The binder covered an acidic patch on the iron-sulfur cluster assembly protein CyaY from Serratia proteamaculans, where a helix leads through a loop into a strand. Carboxylates line this surface, and the strand offers backbone groups for hydrogen bonding.

Target sequence: MNDSEFHQLADQLMLNIEETLDDFDGDADIDYETNGGVMTLSFENGTKIVINRQEPLHQVWLATKTGGYHFNYRDGVWLCDRSDRAFYPLLSEAASAQAGEEVKFA

Starting nanobody: EVQLVESGGGLVQPGGSLRLSCAASGFRFKRNVAIHWVRRAPGKGEELVARFNLRDGSTYYADSVKGRFTISADISKNTAYLQMNSLRVEDTAVYYCARGRIRLRDGQYYYYIDHWGQGTLVTVSS

Structure prediction before any mutation:
């Protein structure tokens, strides 16, 4: 994967997160903002989720209340380099826990 | 289905007042939403009249209406309003309510309108 391919895939990941949160119709108020390659989700209980683009590694990094994860893009899916967990189910799990209601990313 | 339904338009004399309403359904007023009022006068292009940013409560007004129009939102009713005072003949237009998405990037807001209402006609005439 070259740098241009990574940029496109990471941009799509970030846009998908934004669109999902825009369309979220639950009661939780989830705020988000992006500074540089770093998106921060802020929850009402004061916790955060950070999604960070690691350009030299062609990775997306996810920091949640309970842990940090590094993802590679393989065969159409962002997979954690240590556990093979998929990005969107993992983000859904963390966001749901921190929001106190189901938040589903796919 | 996302819908925006404007109401409150009509015929009013110069110097009069009207209040437009924009009832939203199919989505909730949340931090990532901005509500826009856009008008189109006969033979003219579109003018952004006012915007309410639900993320921080800030407002924008076109210079042509500043001091005369007030935008507001009632989150519990999922409804936005445009109070129009001291109306002038040049305010005659079809007024559209529009939903915008808000992106905060590098400390700046970006707005993307993705849904429009049907419009309500305001005529200011003697």
């Amino acid at each position: 994967m070259n740098d241009s391919e990574f940029h496109q895939l990471a941009d799509q990941l970030m846009l998908n997160i934004e669109e999902t949160l825009d369309d979220f119709d639950g009661d939780a108020d989830i705020d988000y903002e992006t500074n540089g390659g770093v998106m921060t989700l802020s929850f009402e209980n004061g916790t955060k989720i950070v999604i960070n683009r690691q350009e030299p590694l062609h990775q997306v990094w996810l920091a949640t209340k309970t842990g940090g994860y590094h993802f590679n893009y393989r065969d159409g899916v962002w997979l954690c380099d240590r556990s093979d967990r998929a990005f969107y189910p993992l983000l859904s799990e963390a966001a749901s826990a921190q929001a106190g209601e189901e938040v589903k990313f796919a | 289905e996302v819908q925006l339904v404007e109401s409150g338009g009509g015929l009013v004399q110069p110097g009069g007042s009207l209040r437009l309403s924009c009832a939203a359904s199919g989505f909730r007023f949340k931090r990532n939403v901005a509500i826009h009022w856009v008008r189109r006068a006969p033979g003219k292009g579109e003018e952004l009249v006012a915007r309410f940013n639900l993320r921080d409560g800030s407002t924008y007004y076109a210079d042509s209406v500043k001091g005369r129009f007030t935008i507001s939102a009632d989150i519990s009713k999922n409804t936005a309003y445009l109070q129009m005072n001291s109306l002038r003949v040049e305010d005659t237009a079809v007024y559209y309510c529009a939903r915008g998405r808000i992106r905060l990037r590098d400390g700046q807001y970006y707005y993307y309108i993705d849904h429009w209402g049907q419009g309500t006609l305001v005529t200011v005439s003697s």

All structures and binding outcomes were computational estimates, and none was measured. Residues are numbered sequentially along each chain, without an antibody numbering scheme. Each variant was made from the best design so far, called the parent sequence.

Initially, the binder's CDR1 lay against the target's loop and the start of the strand, and CDR2 reached the strand through Arg55. CDR3 presented Arg101, Arg103 and Arg105 to the helix, while its Leu104 and Asp106 paired with the backbone of target Thr34.

## Variant 1: K30N and N32R

The K30N, N32R variant was predicted to bind about as strongly as the parent sequence, which was retained. Binder Asn30 lost the lysine's hydrogen bonds to the backbone of target Phe24 and Gly26, while binder Arg32 gained bonds to the backbone of target Leu21 and Ile30. Loss and gain may have cancelled.

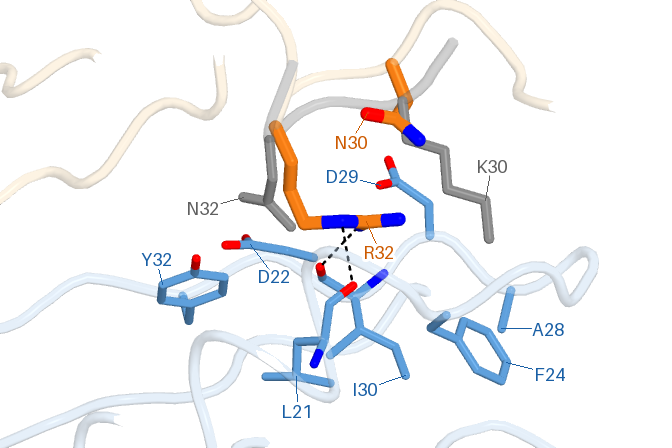
K30N and N32R near target Leu21, Phe24, Ile30 and Tyr32, with old side chains gray, new ones orange and target residues blue. These views use one predicted model apiece and draw its polar contacts as dashes; the text goes by what most predictions agree on, which may be fewer bonds.

## Variant 2: R103H and L104Y

Together, R103H and L104Y left the modelled interaction about the same and were not kept. Binder His103 gave up salt bridges to target Glu18 and Asp22, but packed against and hydrogen-bonded to Asp22 and Tyr32. Binder Tyr104, like leucine, rested on target Glu33 and preserved the backbone pairing.

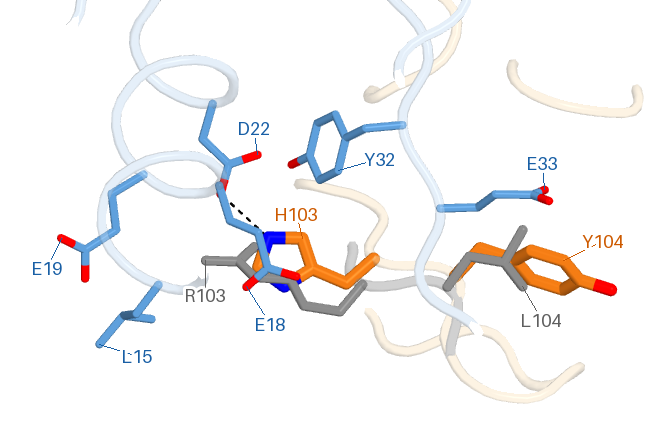
R103H and L104Y beside target Glu18, Asp22, Tyr32 and Glu33.

## Variant 3: L104R and D106N

The L104R, D106N variant lost predicted affinity and was set aside. Binder Arg104 added a salt bridge to target Glu33, and binder Asn106 added a backbone hydrogen bond to target Asn35. Although binder Arg55 lost its bond to the backbone of target Tyr32, the contacts did not clearly explain the decline.

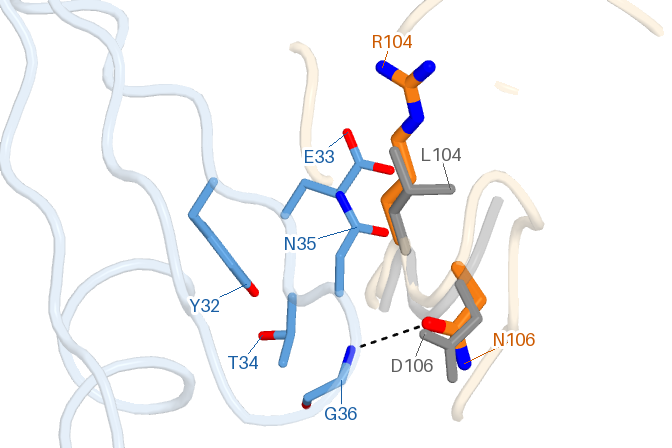
L104R and D106N along target Glu33, Thr34, Asn35 and Gly36.

## Variant 4: V33I, L104Q and Y110T

With V33I, L104Q and Y110T, the binder was expected to bind less strongly, so the parent sequence stood. Binder positions 33 and 110 made no lasting target contact before or after. Binder Gln104 lost the backbone pairing with target Thr34, and binder Arg103 let go of target Glu18. CDR3 may have loosened, though no single mutation could be blamed.

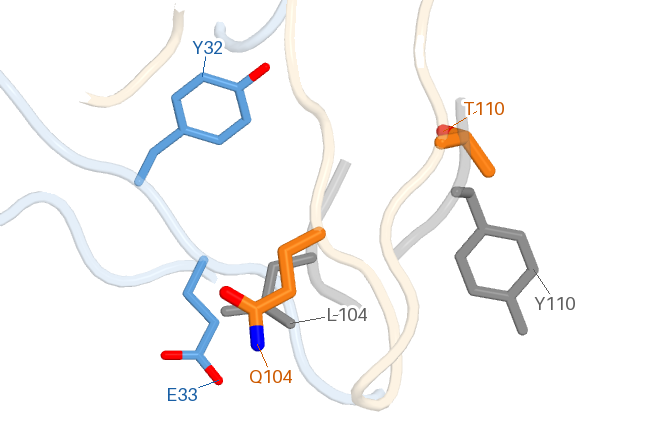
L104Q and Y110T with target Tyr32 and Glu33.

## Variant 5: R101H and R105N

Binding of the R101H, R105N variant was computed to roughly match the parent sequence, which stayed. Binder His101 still lay against target Asp22 but lost the salt bridges to Asp22 and Asp23. Binder Asn105 lost the bridge to target Glu18 and only grazed Thr34. These charge pairs therefore seemed dispensable here.

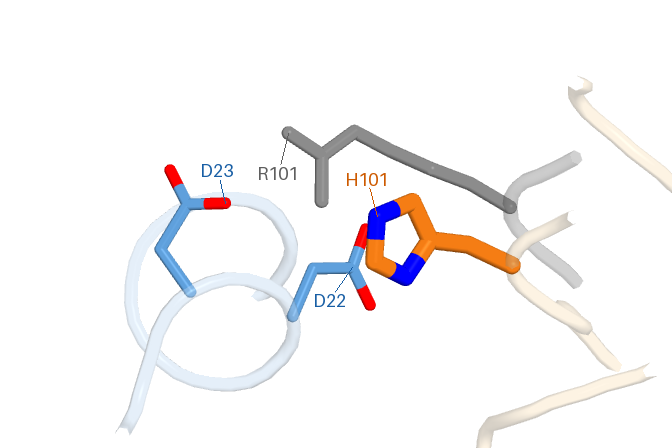
R101H beside target Asp22 and Asp23.

## Variant 6: R55F

Relative to the parent sequence, R55F weakened the predicted interaction and was dropped. Binder Phe55 packed against target Asp31 but could supply neither arginine's salt bridge to it nor the hydrogen bond to the Tyr32 backbone. Losing these polar contacts probably mattered, even though binder Arg31 moved its salt bridge from target Asp29 to Asp31.

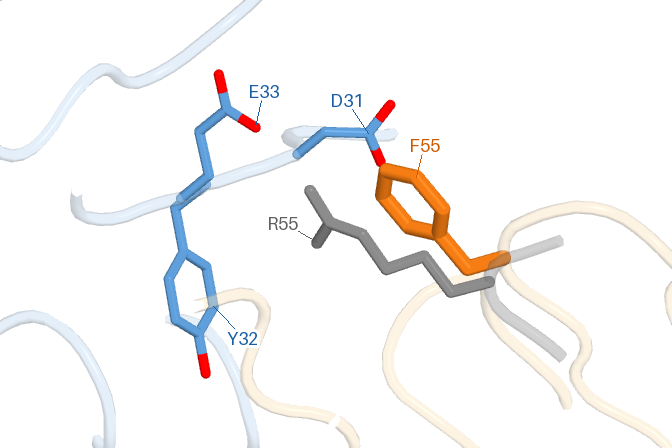
R55F near target Asp31, Tyr32 and Glu33.

## Variant 7: R101F, L104R and D106N

The R101F, L104R, D106N variant roughly kept its predicted affinity and was not adopted. Binder Arg104 and Asn106 made the same contacts as in variant 3, while Phe101 lay against target Asp22 without arginine's salt bridges. Since only R101F distinguished the two variants, phenylalanine appeared to offset the cost of the other mutations.

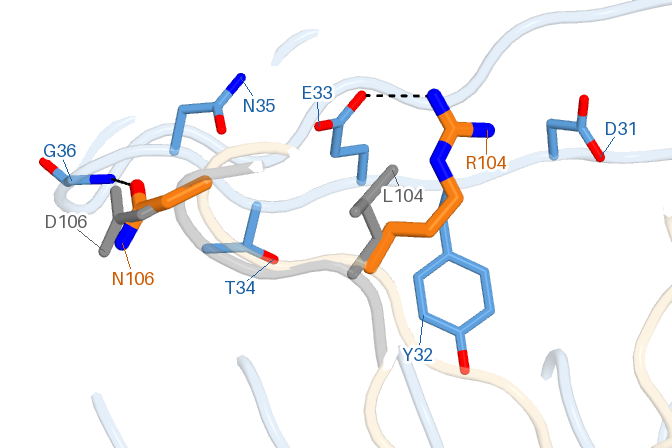
L104R and D106N with the target segment from Asp31 to Gly36.

## Variant 8: R55Y and R105Y

Given R55Y and R105Y, the binder was expected to bind far less strongly, and both were discarded. They removed the charges that paired with target Asp31 on the strand and Glu18 on the helix. Losing both may have been too much, but the complex could not be modelled reliably enough to tell.

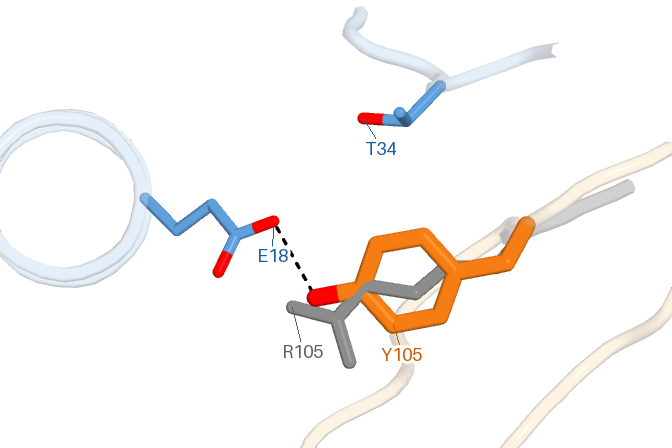
R105Y with target Glu18 and Thr34.

## Variant 9: R55H, R103H and R105L

The R55H, R103H, R105L variant was predicted to bind far more weakly than the parent sequence, which remained. No trustworthy placement emerged. Histidine is mostly neutral and leucine is nonpolar, so the binder presumably lost much of its attraction to target Glu18, Asp22 and Asp31.

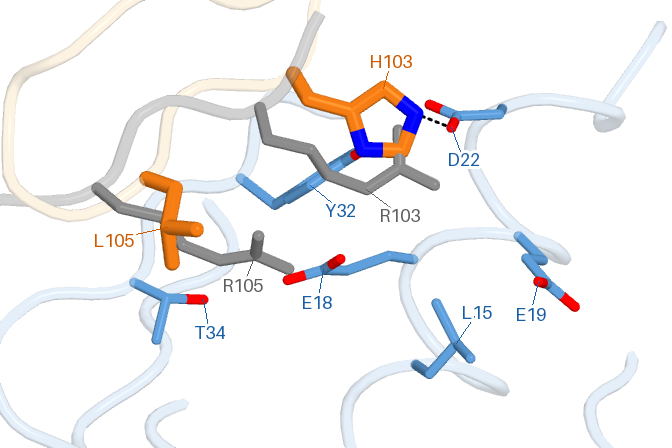
R103H and R105L with target Glu18, Asp22, Tyr32 and Thr34.

## Variant 10: R55K

R55K made the computed interaction neither clearly stronger nor weaker and was not carried forward. Binder Lys55 kept the salt bridge to target Asp31 but lost the hydrogen bond to the Tyr32 backbone. Set beside R55F, this suggested that charge mattered more than that bond in this parent sequence.

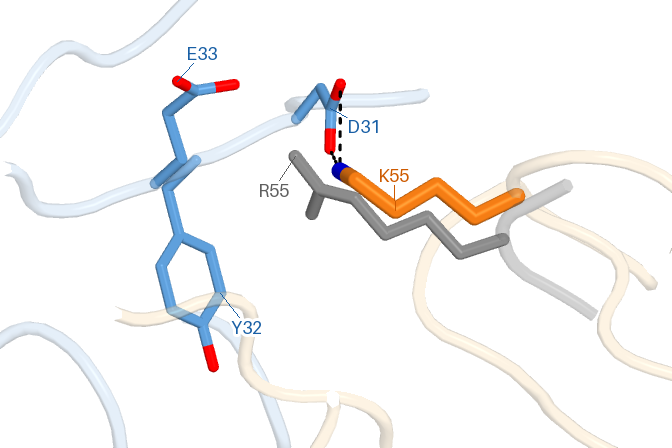
R55K near target Asp31, Tyr32 and Glu33.

## Variant 11: I102W

The I102W variant lost a great deal of predicted affinity and was rejected. Binder Ile102 had only brushed target Tyr32, and the variant could not be placed with confidence, so contacts offered no explanation. The bulky indole may have distorted CDR3 between residues that did engage the target.

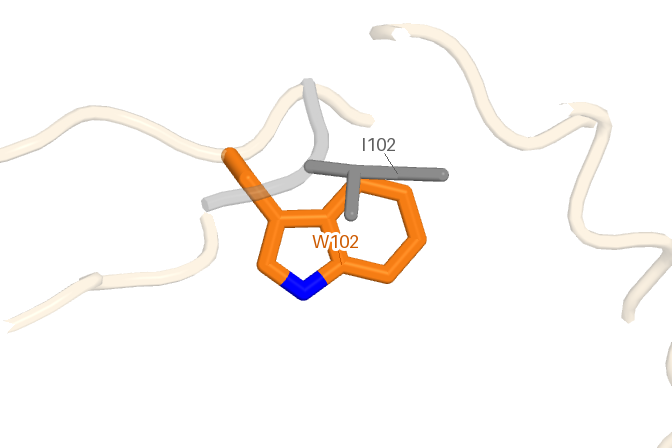
I102W, with the old binder laid onto the new pose.

## Variant 12: R31N

With R31N, the binder was expected to bind slightly more strongly, and this became the parent sequence. Binder Arg31 had packed against target Asp29 and Asp31 and formed a salt bridge with Asp29. The shorter asparagine hydrogen-bonded to target Asp31 instead, while binder Asn32 gained a bond to the backbone of target Asp22. CDR1 perhaps sat a little better.

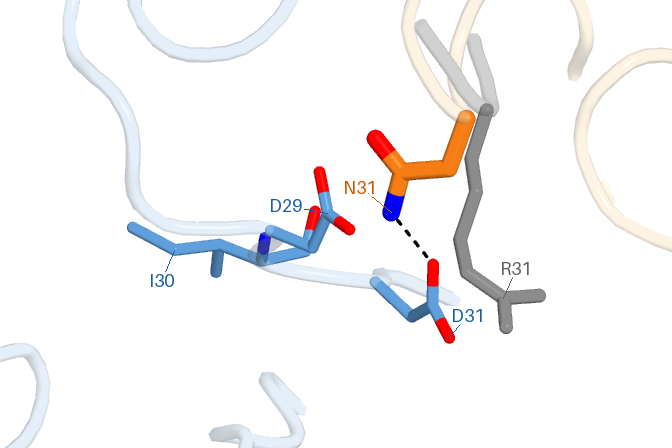
R31N beside target Asp29, Ile30 and Asp31.

## Variant 13: N31R, N32R and R101K

Modelled binding of the N31R, N32R, R101K variant was weaker than that of the new parent sequence, which was kept. Binder Arg31 and Arg32 formed salt bridges with target Asp29 and Asp22, respectively. However, binder Lys101 lost the bridge to target Asp23 and the bond to the Asp22 backbone, and binder Lys30 and Arg55 also lost bonds to the target backbone. Extra positive charge alone was apparently insufficient.

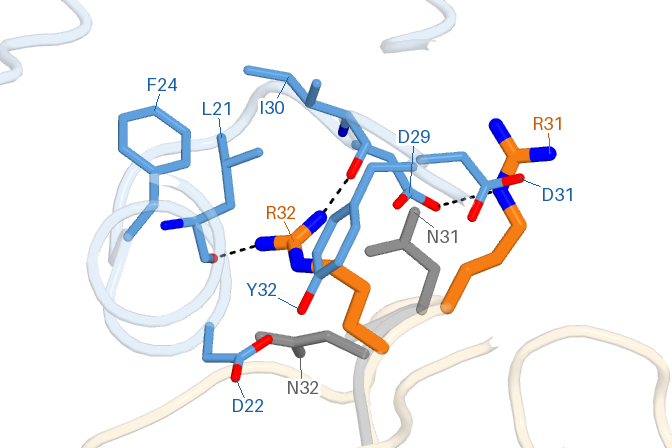
N31R and N32R among target Leu21, Asp22, Asp29, Ile30 and Tyr32.

## Variant 14: R55Y, R101F and L104R

Together, R55Y, R101F and L104R strengthened the predicted interaction, and all entered the parent sequence. Binder Arg104 kept leucine's contacts and added salt bridges to target Asp31 and Glu33, plus a hydrogen bond to the Tyr32 backbone. That bond had belonged to binder Arg55, whose tyrosine replacement scarcely reached the target. Binder Phe101 stayed against target Asp22. Arginine in CDR3 seemed to have taken over the strand from CDR2, although the mutations' contributions were not separated.

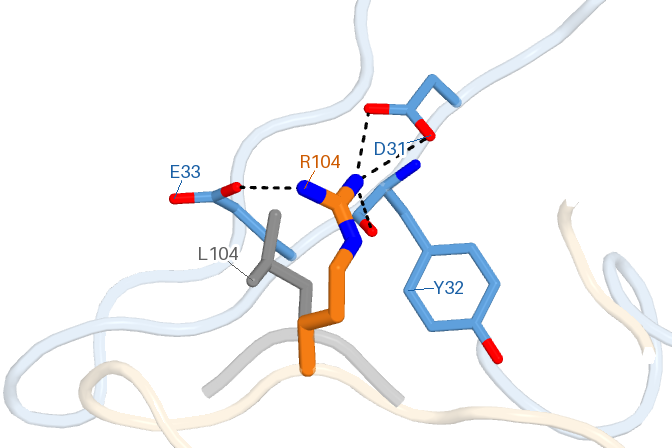
L104R beside target Asp31, Tyr32 and Glu33.

## Variant 15: F101A and D106W

The F101A, D106W variant suffered a large loss of computed affinity and was dropped. Its binding geometry was too uncertain to read. Alanine removed the ring that lay on target Asp22, while tryptophan may have crowded the spot where binder Asp106 had bonded to target Thr34, Asn35 and Gly36.

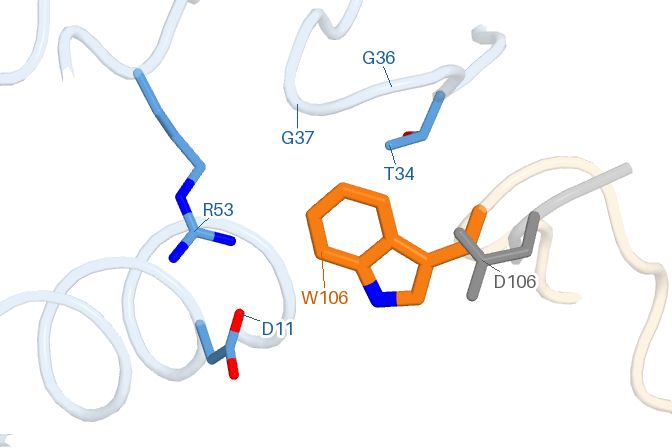
D106W near target Thr34, Gly36 and Arg53, with the old binder laid onto the new pose.

## Variant 16: N31R, R105Y and Y109N

Carrying N31R, R105Y and Y109N, the binder was expected to bind less strongly, leaving the parent sequence unchanged. Binder Arg31 gained a salt bridge to target Asp29, and binder position 109 still made no steady contact. Binder Tyr105 exchanged the salt bridge to target Glu18 for a hydrogen bond and packed against Thr34, while binder Arg103 lost its packing against target Tyr32. Either CDR3 loss could have contributed.

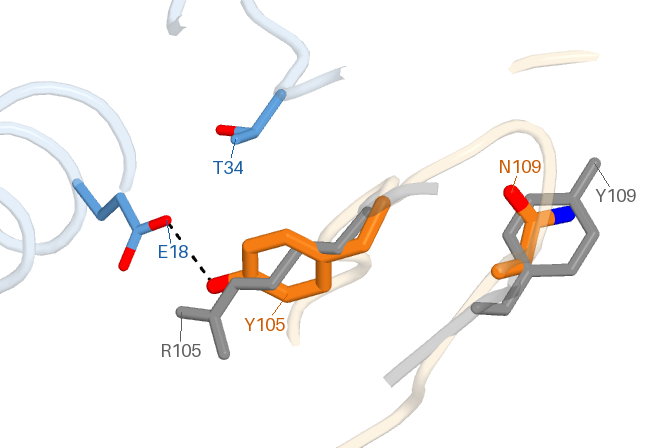
R105Y and Y109N with target Glu18 and Thr34.

## Variant 17: Y55R and R104Q

The Y55R, R104Q variant was predicted to bind far less strongly and was not kept. Binder Gln104 preserved the backbone pairing with target Thr34 but lost the salt bridges to Asp31 and Glu33 and the bond to Tyr32. Binder Arg55 bridged to target Asp31 again without rescuing the design, suggesting that arginine served better at position 104 in this background.

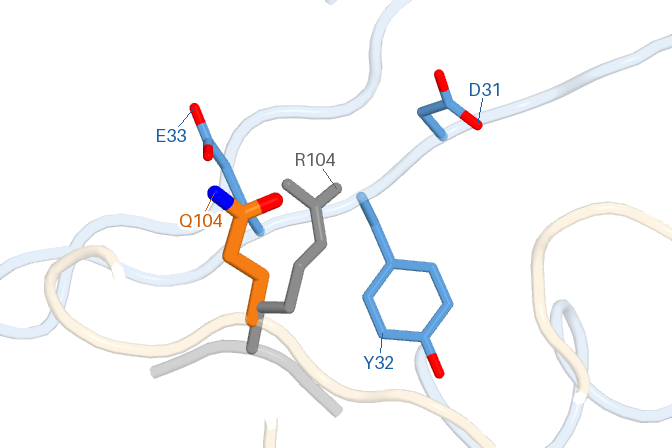
R104Q beside target Asp31, Tyr32 and Glu33.

## Variant 18: R103V and R104K

Relative to the parent sequence, R103V and R104K made the modelled interaction much weaker and were discarded. No dependable complex was obtained. Valine could not reproduce binder Arg103's salt bridges to target Glu18 and Asp22, and lysine, though positive, lacks the broad hydrogen-bonding group of arginine. Either change might have been responsible.

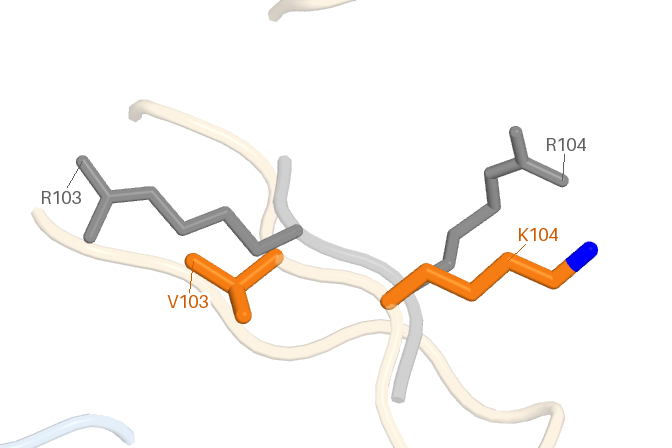
R103V and R104K, with the old binder laid onto the new pose.

## Variant 19: N31R and V33I

The N31R, V33I variant gained a little predicted affinity and became the parent sequence. Neither binder position touched the target consistently before or after, so the contacts left the gain unexplained.

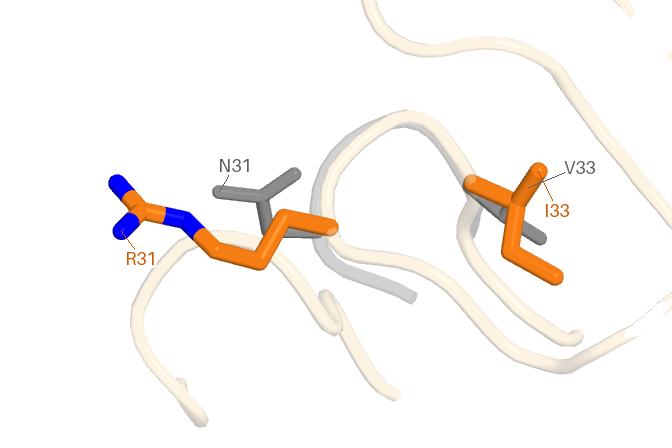
N31R and V33I in the binder.

## What the predictions favored

Variant 19 was the best design overall. It was predicted to bind far better than the start, with moderate confidence in its interface. Because binder position 31 had returned to arginine, the net mutations were V33I, R55Y, R101F and L104R.

Final sequence: EVQLVESGGGLVQPGGSLRLSCAASGFRFKRNIAIHWVRRAPGKGEELVARFNLYDGSTYYADSVKGRFTISADISKNTAYLQMNSLRVEDTAVYYCARGFIRRRDGQYYYYIDHWGQGTLVTVSS

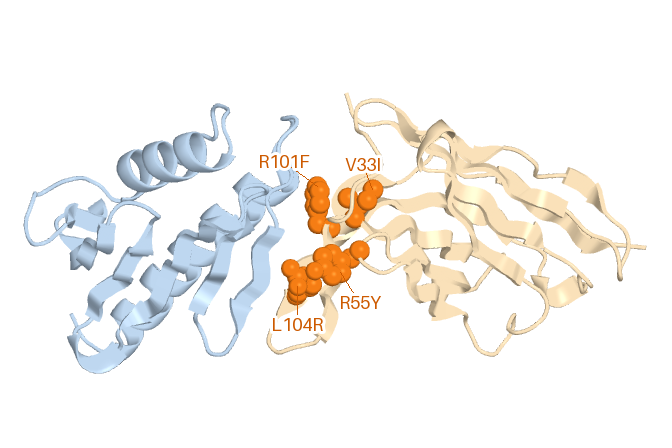
The whole final complex, with the target pale blue, the binder pale orange and side chains that differ from the start as orange spheres.

The predictions favored an interface carried by CDR3, with the backbone at binder positions 104 and 106 paired to target Thr34. On the strand, they preferred binder Arg104 spanning target Asp31 and Glu33, a benefit seen alongside binder Tyr55 and Phe101. While position 104 held leucine, they preferred arginine or lysine at binder position 55.

On the helix, the favored arrangement had binder Arg103 bridging target Glu18 and Asp22, with binder Arg105 also reaching Glu18, although histidine at 103 and asparagine at 105 were each tolerated in an early variant. Binder position 101 seemed to need packing against target Asp22 more than charge. In CDR1, the polar Lys30 and Asn32 supplied hydrogen bonds to the target backbone.

The predictions argued against tryptophan at binder position 102 and against stripping several interface arginines without supplying another. Combinations containing Gln104, Val103 or Trp106 in the binder also fared poorly. Even on this acidic surface, the models rewarded positive charge only at suitable positions and with compatible neighbors.